# Point mutations in a minibinder against a DUF2378 family protein

The target was a DUF2378 family protein from *Cystobacter fuscus*.

Target sequence: MESTSLQARTPTHTAQLRIPSCVFEGLFVRGMQPHAALVKALALEGYDPRCPEVDYPIQVWKRCVSQARYLAYGTLSDDEAYRALGRQLSEGFAKTPLGRIAVVGLPMMGPARALERLPRYLGMMGRAEVQVQSVSLGERVRRVSISDVHSPPELYVGALEVVLEHAHAHQPIIHVDDRSPQGFRLLVRW

Starting binder sequence: MKNLSKKERTKIIKGLLVLAVLFPDNEDDYAELDKIFKKHFFENEPDYTESEIEFTEDVYKKIFN

Predicted complex (target, then binder):
Amino acid sequence: MESTSLQARTPTHTAQLRIPSCVFEGLFVRGMQPHAALVKALALEGYDPRCPEVDYPIQVWKRCVSQARYLAYGTLSDDEAYRALGRQLSEGFAKTPLGRIAVVGLPMMGPARALERLPRYLGMMGRAEVQVQSVSLGERVRRVSISDVHSPPELYVGALEVVLEHAHAHQPIIHVDDRSPQGFRLLVRW
Amino acid sequence: MKNLSKKERTKIIKGLLVLAVLFPDNEDDYAELDKIFKKHFFENEPDYTESEIEFTEDVYKKIFN
């Protein structure tokens, strides 16, 4: 019988979650080259990089990502589109002042330790409420359970591919191997 | 250095803090650094206390020096 409950944490209401401006800058300024229609859509949703706020409600982030999914990747499946956006998020975040510093540590950690530190990276991006459990299944295989209900799982797949590449993983392969209303699970090989 | 302006010291501490949060295996050190990060990092003009600065530097040195 488990006496410890990590799920006893309550309640970070969605309205209280705020995403730092550097996460938006990472995806929408440094990662993507948004065409004019997307730039306009982002501004209408509340993100104008010419006059950035310190942070934004998570709902602004979600609407902006949705606009990017439709306007930049409308011909792709959801999985393909969000994977591409995830890669762009991590590539762009690595070019922000916070991300440049955080990326310096990744080669020193290596892939396994980088995955173990995922909660700390998420906390820097305004998502400290996300629970992450990582289990080794082999020398270069891990199963990662993530309690994020606000992000499509393939956004994590794309983002983690880039993180693992910075950590010097050789051709990382990441699959979503379970989905539920409470979160999802990744199988990570490198 | 003690000859650095407050702005210069703040920039240095912000950088050290990012690295010091990510590495410790010691969960008590991580928890304290995480509090400092969340309290100050995204403020326009963060005003780290001397205690916060000293702790951050001490943990950083344990990891990297």
């Amino acid at each position: 019988m488990e006496s410890t409950s990590l799920q006893a944490r309550t309640p970070t209401h969605t309205a209280q979650l705020r995403i730092p401006s550097c996460v938006f800058e990472g995806l929408f300024v440094r990662g993507m080259q948004p065409h004019a229609a997307l730039v306009k859509a982002l501004a209408l949703e509340g993100y104008d990089p010419r006059c950035p706020e310190v942070d934004y409600p998570i709902q602004v982030w979600k609407r902006c990502v949705s606009q990017a999914r439709y306007l930049a990747y409308g011909t792709l499946s959801d999985d393909e589109a969000y994977r591409a956006l995830g890669r762009q998020l991590s590539e762009g975040f690595a070019k922000t002042p916070l991300g440049r510093i955080a990326v310096v540590g990744l080669p020193m950690m290596g892939p396994a330790r980088a995955l173990e530190r995922l909660p700390r990276y998420l906390g820097m991006m305004g998502r400290a409420e996300v629970q992450v459990q990582s289990v080794s299944l082999g020398e270069r295989v891990r199963r990662v359970s993530i309690s994020d209900v606000h992000s499509p799982p393939e956004l994590y797949v794309g983002a983690l591919e880039v993180v693992l590449e910075h950590a010097h993983a050789h051709q990382p392969i990441i699959h979503v191997d379970d989905r539920s209303p409470q979160g999802f699970r990744l199988l990570v090989r490198w | 250095m003690k000859n650095l302006s407050k702005k210069e010291r703040t920039k240095i501490i912000k950088g050290l803090l990012v690295l010091a949060v990510l590495f410790p295996d010691n969960e008590d050190d991580y928890a304290e650094l995480d509090k400092i990060f969340k309290k100050h990092f995204f403020e326009n003009e963060p005003d780290y206390t001397e205690s916060e600065i000293e702790f951050t530097e001490d943990v950083y040195k344990k990891i990297f020096n």

All structures and binding outcomes described here were computed, and none was measured.

## 1. Lys61→Asp

The Lys61→Asp variant's predicted grip on the target was looser than that of the starting design, which remained the incumbent. Neither residue at this helix 3 position made a lasting contact with the target, although binder Leu22 stopped packing against target Arg120. The charge reversal may have acted indirectly, but the contacts did not show how.

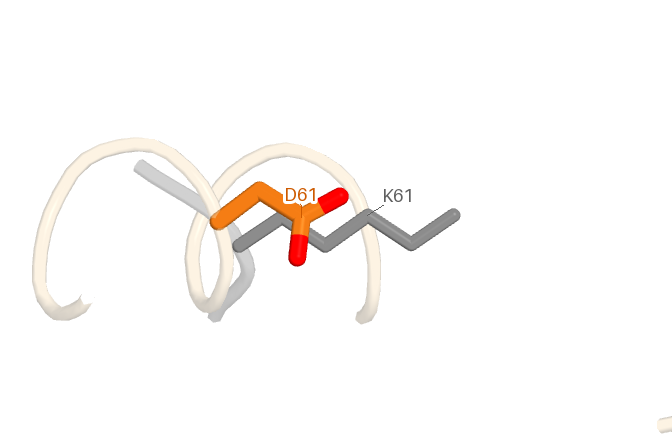
Lys61→Asp, with the old side chain in gray and the new in orange; target residues, blue in close-ups, are too distant to appear here. Throughout, dashed lines are the polar contacts of just the one model drawn; only those that persist from model to model count as bonds in the text.

## 2. Val21→Tyr

For the binder carrying Val21→Tyr, modelled association was disfavored relative to the incumbent, and valine stayed. In helix 1, Val21 had rested against target Met124 and formed a backbone hydrogen bond to target Arg120. Tyrosine kept the bond but lay against Arg120 instead of Met124, while binder Phe37 lost touch with target Leu98. The ring was probably too bulky for the space that valine occupied.

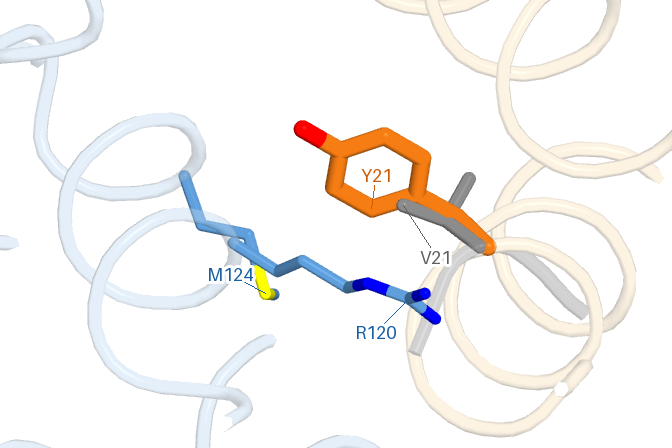
Val21→Tyr beside target Arg120 and Met124.

## 3. Phe42→Leu

When Phe42→Leu was introduced, the computed verdict for binding was impairment, and the mutation was dropped. Phe42, in a binder loop, had packed against target Pro20 and Leu98. Leucine met target Val54 instead, and binder Val18 lost its contact with target Met124. A smaller aliphatic side chain apparently could not cover the same nonpolar surface as the flat ring.

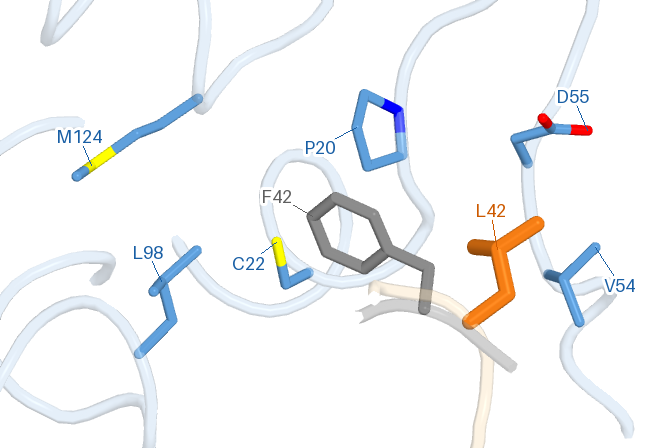
Phe42→Leu with target Pro20, Cys22, Val54, Asp55, Leu98 and Met124.

## 4. Phe23→Met and Phe42→Pro

With Phe23→Met and Phe42→Pro together, the predicted hold on the target was far looser than before, and neither was kept. Phe23, at the end of helix 1, had covered target Gly105, Met108 and Met109, with backbone hydrogen bonds to target Arg113 and Arg117. Loop residue Phe42 had lain against target Pro20 and Leu98.

The variant could not be placed reliably on the target, so its contacts were unknown. Removing aromatic packing at separate sites plausibly undermined the interface, but the cost could not be assigned to either mutation.

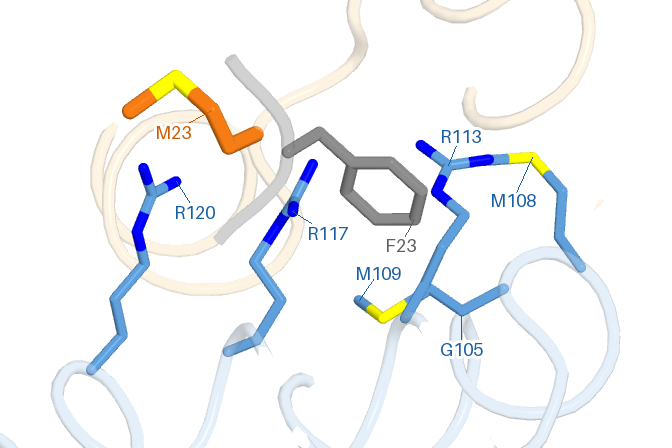
Phe23→Met with target Gly105, Met108, Met109, Arg113, Arg117 and Arg120.

## 5. Leu22→Ile

For the Leu22→Ile binder, predicted association was favored over the starting design, making this variant the incumbent. In helix 1, leucine had contacted target Ala102, Arg120, Tyr121 and Met124. Isoleucine packed against target Gly105 and Met109, keeping the backbone hydrogen bond to target Arg117 but not that to Arg120.

Its neighbors adjusted as well. Binder Ala20 took over from Val21 in hydrogen bonding to target Arg120, and binder Val21 gained packing against target Ala102 and Arg120. Binder Val18 and Phe23 lost target Met124 and Gly105, respectively. Isoleucine branches closer to the backbone than leucine, which may have seated the helix differently, although no single contact explained the gain.

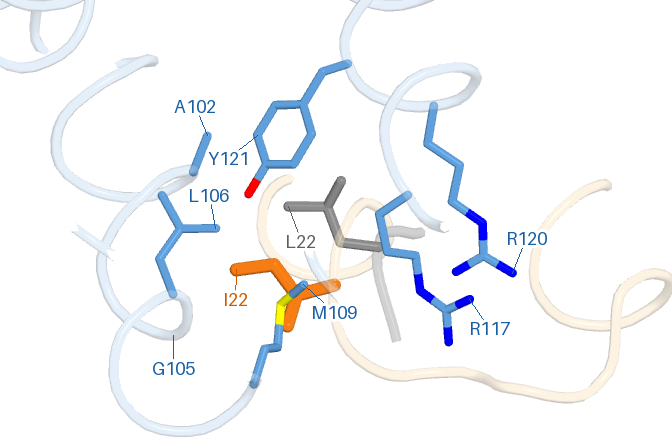
Leu22→Ile among target Ala102, Gly105, Met109, Arg117, Arg120 and Tyr121.

## 6. Tyr30→Phe

Introducing Tyr30→Phe brought a large impairment in computed binding, and the incumbent stood. Tyr30, in helix 2, had leaned on target Arg120, whereas the variant had no dependable bound arrangement. The mutation removed only a hydroxyl group, suggesting that this group mattered, although no hydrogen bond from it to the target had been identified.

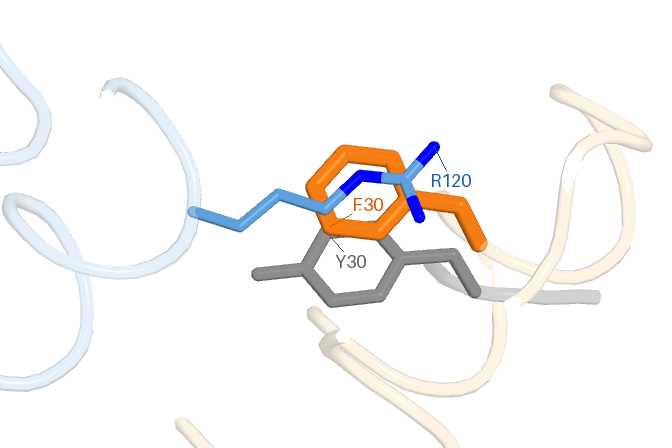
Tyr30→Phe next to target Arg120.

## 7. Gly15→Ala

The Gly15→Ala variant was predicted to grip the target far more loosely, so glycine was retained. Gly15, in helix 1, had only grazed target Ile101, and with alanine the binder's position on the target became uncertain. There may have been no room for even a methyl group, either at the interface or within the binder, but so slight a contact could not establish this.

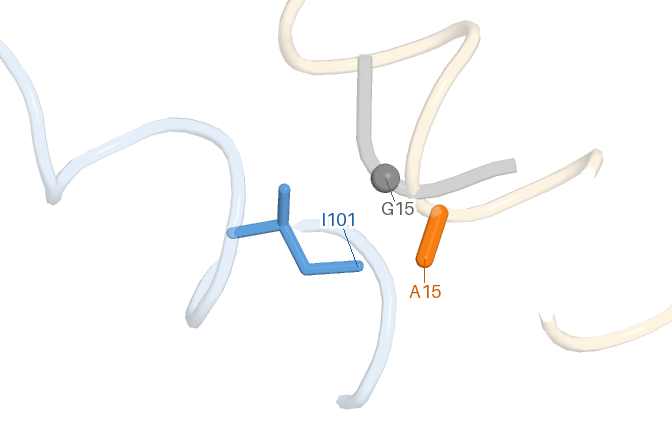
Gly15→Ala near target Ile101.

## 8. Pro24→Thr

For the binder carrying Pro24→Thr, modelled association was favored over the incumbent, and Thr24 was carried forward alongside Ile22. In the loop following helix 1, both proline and threonine made backbone hydrogen bonds to target Arg117 and Arg120.

The differences lay nearby. Binder Val21 and Ile22 gained backbone hydrogen bonds to target Arg120 as binder Ala20 lost its own. Binder Val18 returned to target Met124, while Val21 gave up its packing against target Ala102 and Arg120. Releasing proline's constraint on the backbone may have let the helix end settle more favorably against the arginines.

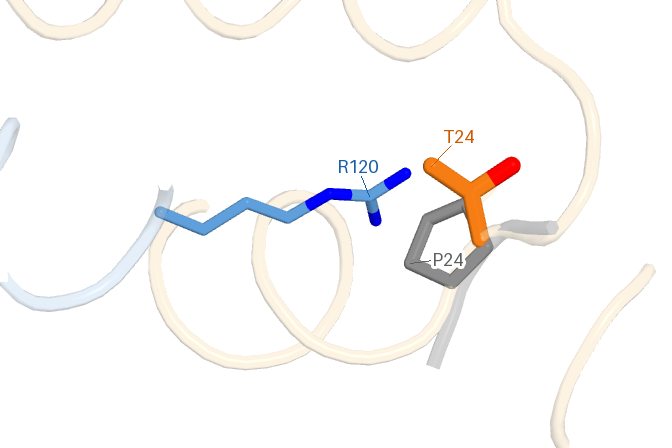
Pro24→Thr beside target Arg120.

## 9. Phe23→Tyr

With Phe23→Tyr introduced, the prediction was impaired binding, and the mutation was set aside. At the end of helix 1, phenylalanine had covered target Gly105, Met108 and Met109. Tyrosine lost Met108 but formed hydrogen bonds to target Tyr121 and to the target backbone at Ala102, Gly105 and Leu106.

Packing also disappeared between binder Val21 and target Met124, binder Ile22 and target Met109, and binder Phe37 and target Leu98. A buried hydroxyl must shed its water, and the new bonds apparently did not repay that cost together with the lost packing.

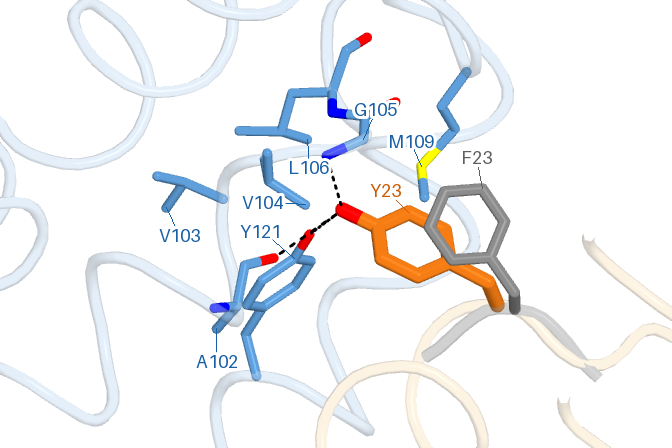
Phe23→Tyr with target Ala102 through Leu106, Met109 and Tyr121.

## 10. Tyr30→Met

The Tyr30→Met variant's computed grip was far looser than before, leaving the incumbent in place. Methionine still reached target Arg120 from helix 2, as tyrosine had, but binder Glu27 lost its salt bridge to that arginine. Binder Phe23 and Phe37 also parted from target Met108 and Leu98, respectively. Since phenylalanine had failed here too, the ring and hydroxyl together may have helped to position Arg120 or to support the binder's shape.

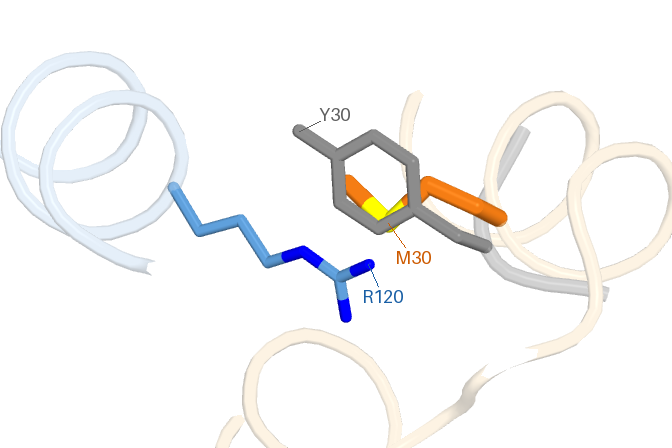
Tyr30→Met next to target Arg120.

## 11. Leu19→Asn and Ile22→Leu

For the binder carrying both Leu19→Asn and Ile22→Leu, predicted association was favored over the incumbent, and both helix 1 mutations were adopted. Leu19 had packed against target Ile101, which asparagine only brushed. The restored Leu22 kept the contacts that isoleucine by then made with target Ala102, Tyr121 and Met124, along with the backbone hydrogen bond to Arg117. It lacked the contact with target Met109 and the bond to Arg120.

These losses did not explain the gain, and neither mutation was tested alone on this incumbent. Asparagine may have suited a partly exposed site, or Thr24 may have altered the preference for isoleucine seen in trial 5.

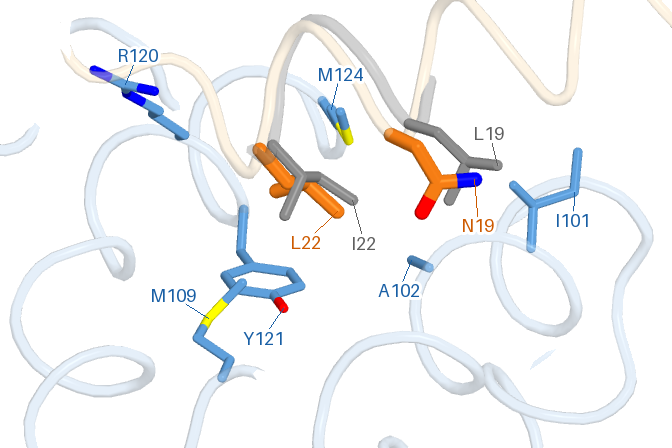
Leu19→Asn and Ile22→Leu with target Ile101, Ala102, Met109, Arg120, Tyr121 and Met124.

## 12. Ile13→Val

When Ile13→Val was introduced, the computed verdict for binding was essentially no change, and isoleucine stayed. Neither side chain at this helix 1 position consistently touched the target. Binder Phe42 exchanged target Cys22 and Leu98 for Met124 and Gly126, suggesting that its loop could shift at little cost.

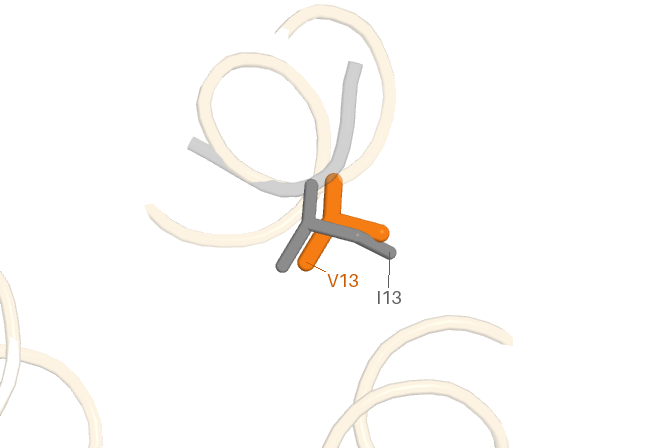
Ile13→Val, with no target residue near enough to be shown.

## 13. Leu22→Lys and Phe37→Arg

The variant combining Leu22→Lys and Phe37→Arg was expected to hold the target far more loosely and was not carried forward. Leu22 in helix 1 had nestled against target Ala102, Tyr121 and Met124, with a backbone hydrogen bond to Arg117. Phe37 in helix 2 had covered target Leu98 and Met124.

No trustworthy complex emerged for the variant. Positive charges would probably suit these nonpolar sites poorly, especially near the target's arginines, but the effects of the two mutations could not be separated.

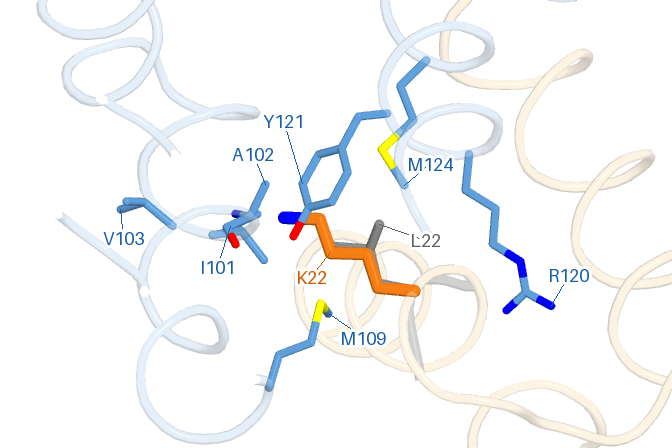
Leu22→Lys, superimposed on the earlier design's pose, with target Ile101, Ala102, Val103, Met109, Arg120, Tyr121 and Met124.

## 14. Phe64→Tyr

For the Phe64→Tyr binder, modelled association was strongly disfavored relative to the incumbent, which was retained. Phe64, in helix 3, had made glancing contact with target Met108, whereas tyrosine had no persistent target contact. Binder Leu22 gained a backbone hydrogen bond to target Arg120, but binder Phe23 lost Met108. The hydroxyl may have disturbed nonpolar packing around that methionine, although the contacts hardly accounted for so large an effect.

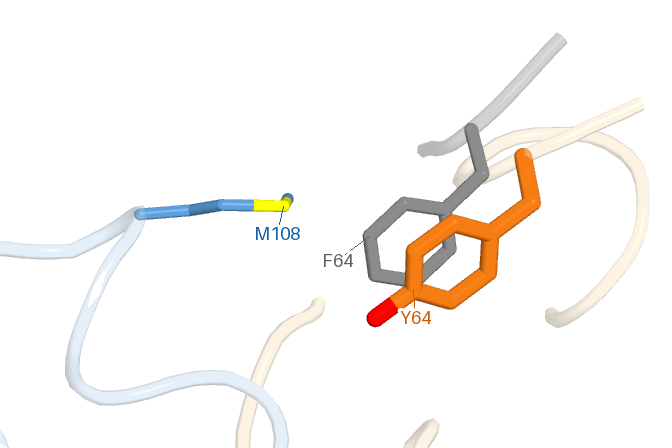
Phe64→Tyr near target Met108.

## 15. Phe41→Arg

Introducing Phe41→Arg left predicted binding about the same, so the incumbent was kept. Loop residue Phe41 had rested on target Leu98, whereas arginine hydrogen bonded to the target backbone at Gly123 and Met124. Binder Phe42 traded target Cys22 and Leu98 for Val54 and Asp55. The new contacts appeared roughly to offset the lost packing.

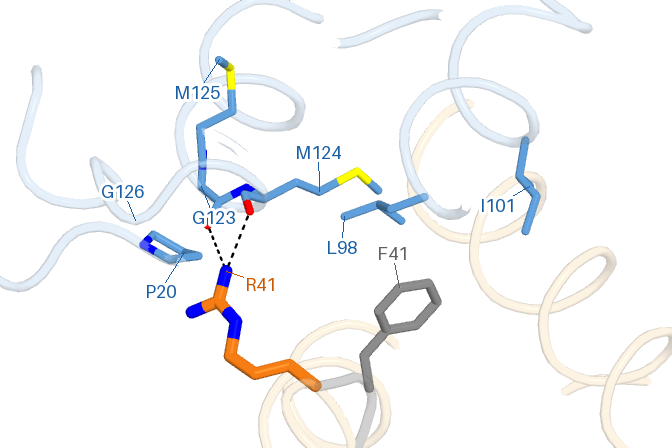
Phe41→Arg with target Pro20, Leu98, Ile101 and Gly123 through Gly126.

## Final design and the target's preferences

The best design came from trial 11 and was predicted to bind far better than the start, with a confidently modelled interface. Because position 22 had returned to leucine, it differed from the start only by Leu19→Asn and Pro24→Thr.

Final binder sequence: MKNLSKKERTKIIKGLLVNAVLFTDNEDDYAELDKIFKKHFFENEPDYTESEIEFTEDVYKKIFN

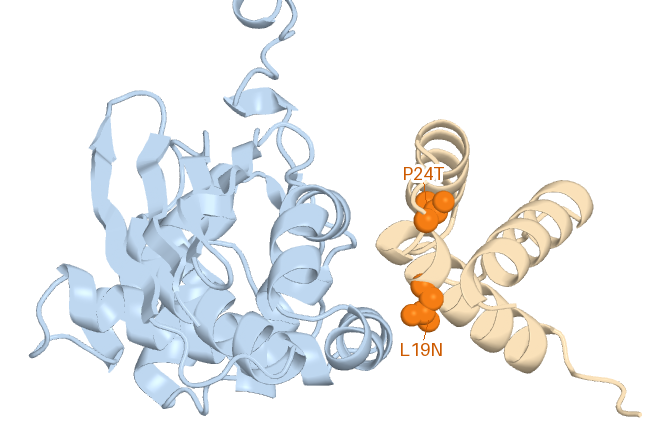
The whole final complex, with the target in pale blue, the binder in pale orange and the side chains that differ from the start as orange spheres.

The predictions favored a nonpolar binder face against the target's helices. Binder Val18, a compact Val21 and leucine or isoleucine at position 22 together covered target Leu98, Ile101, Ala102, Tyr121 and Met124. Binder Phe23 lay over target Gly105, Met108 and Met109, binder Phe37 over target Leu98 and Met124, and binder Phe42 over target Pro20, Cys22 and Leu98.

Beside this face, the favored design gave the target's arginines polar partners. The binder backbone from position 21 to 24 supplied hydrogen bonds, binder Asp25 formed salt bridges with target Arg113 and Arg117, and binder Glu27 paired with target Arg120. On the binder, the predictions preferred threonine to proline at 24, tyrosine to phenylalanine or methionine at 30, and glycine to alanine at 15. Asn19 was favored only as part of a pair with Leu22, while Val13 and Arg41 were tolerated.

The predictions argued against tyrosine at binder positions 21, 23 and 64, leucine at 42 and aspartate at 61. They also disfavored replacing the rings at 23 and 42 together, or placing positive charges at both 22 and 37.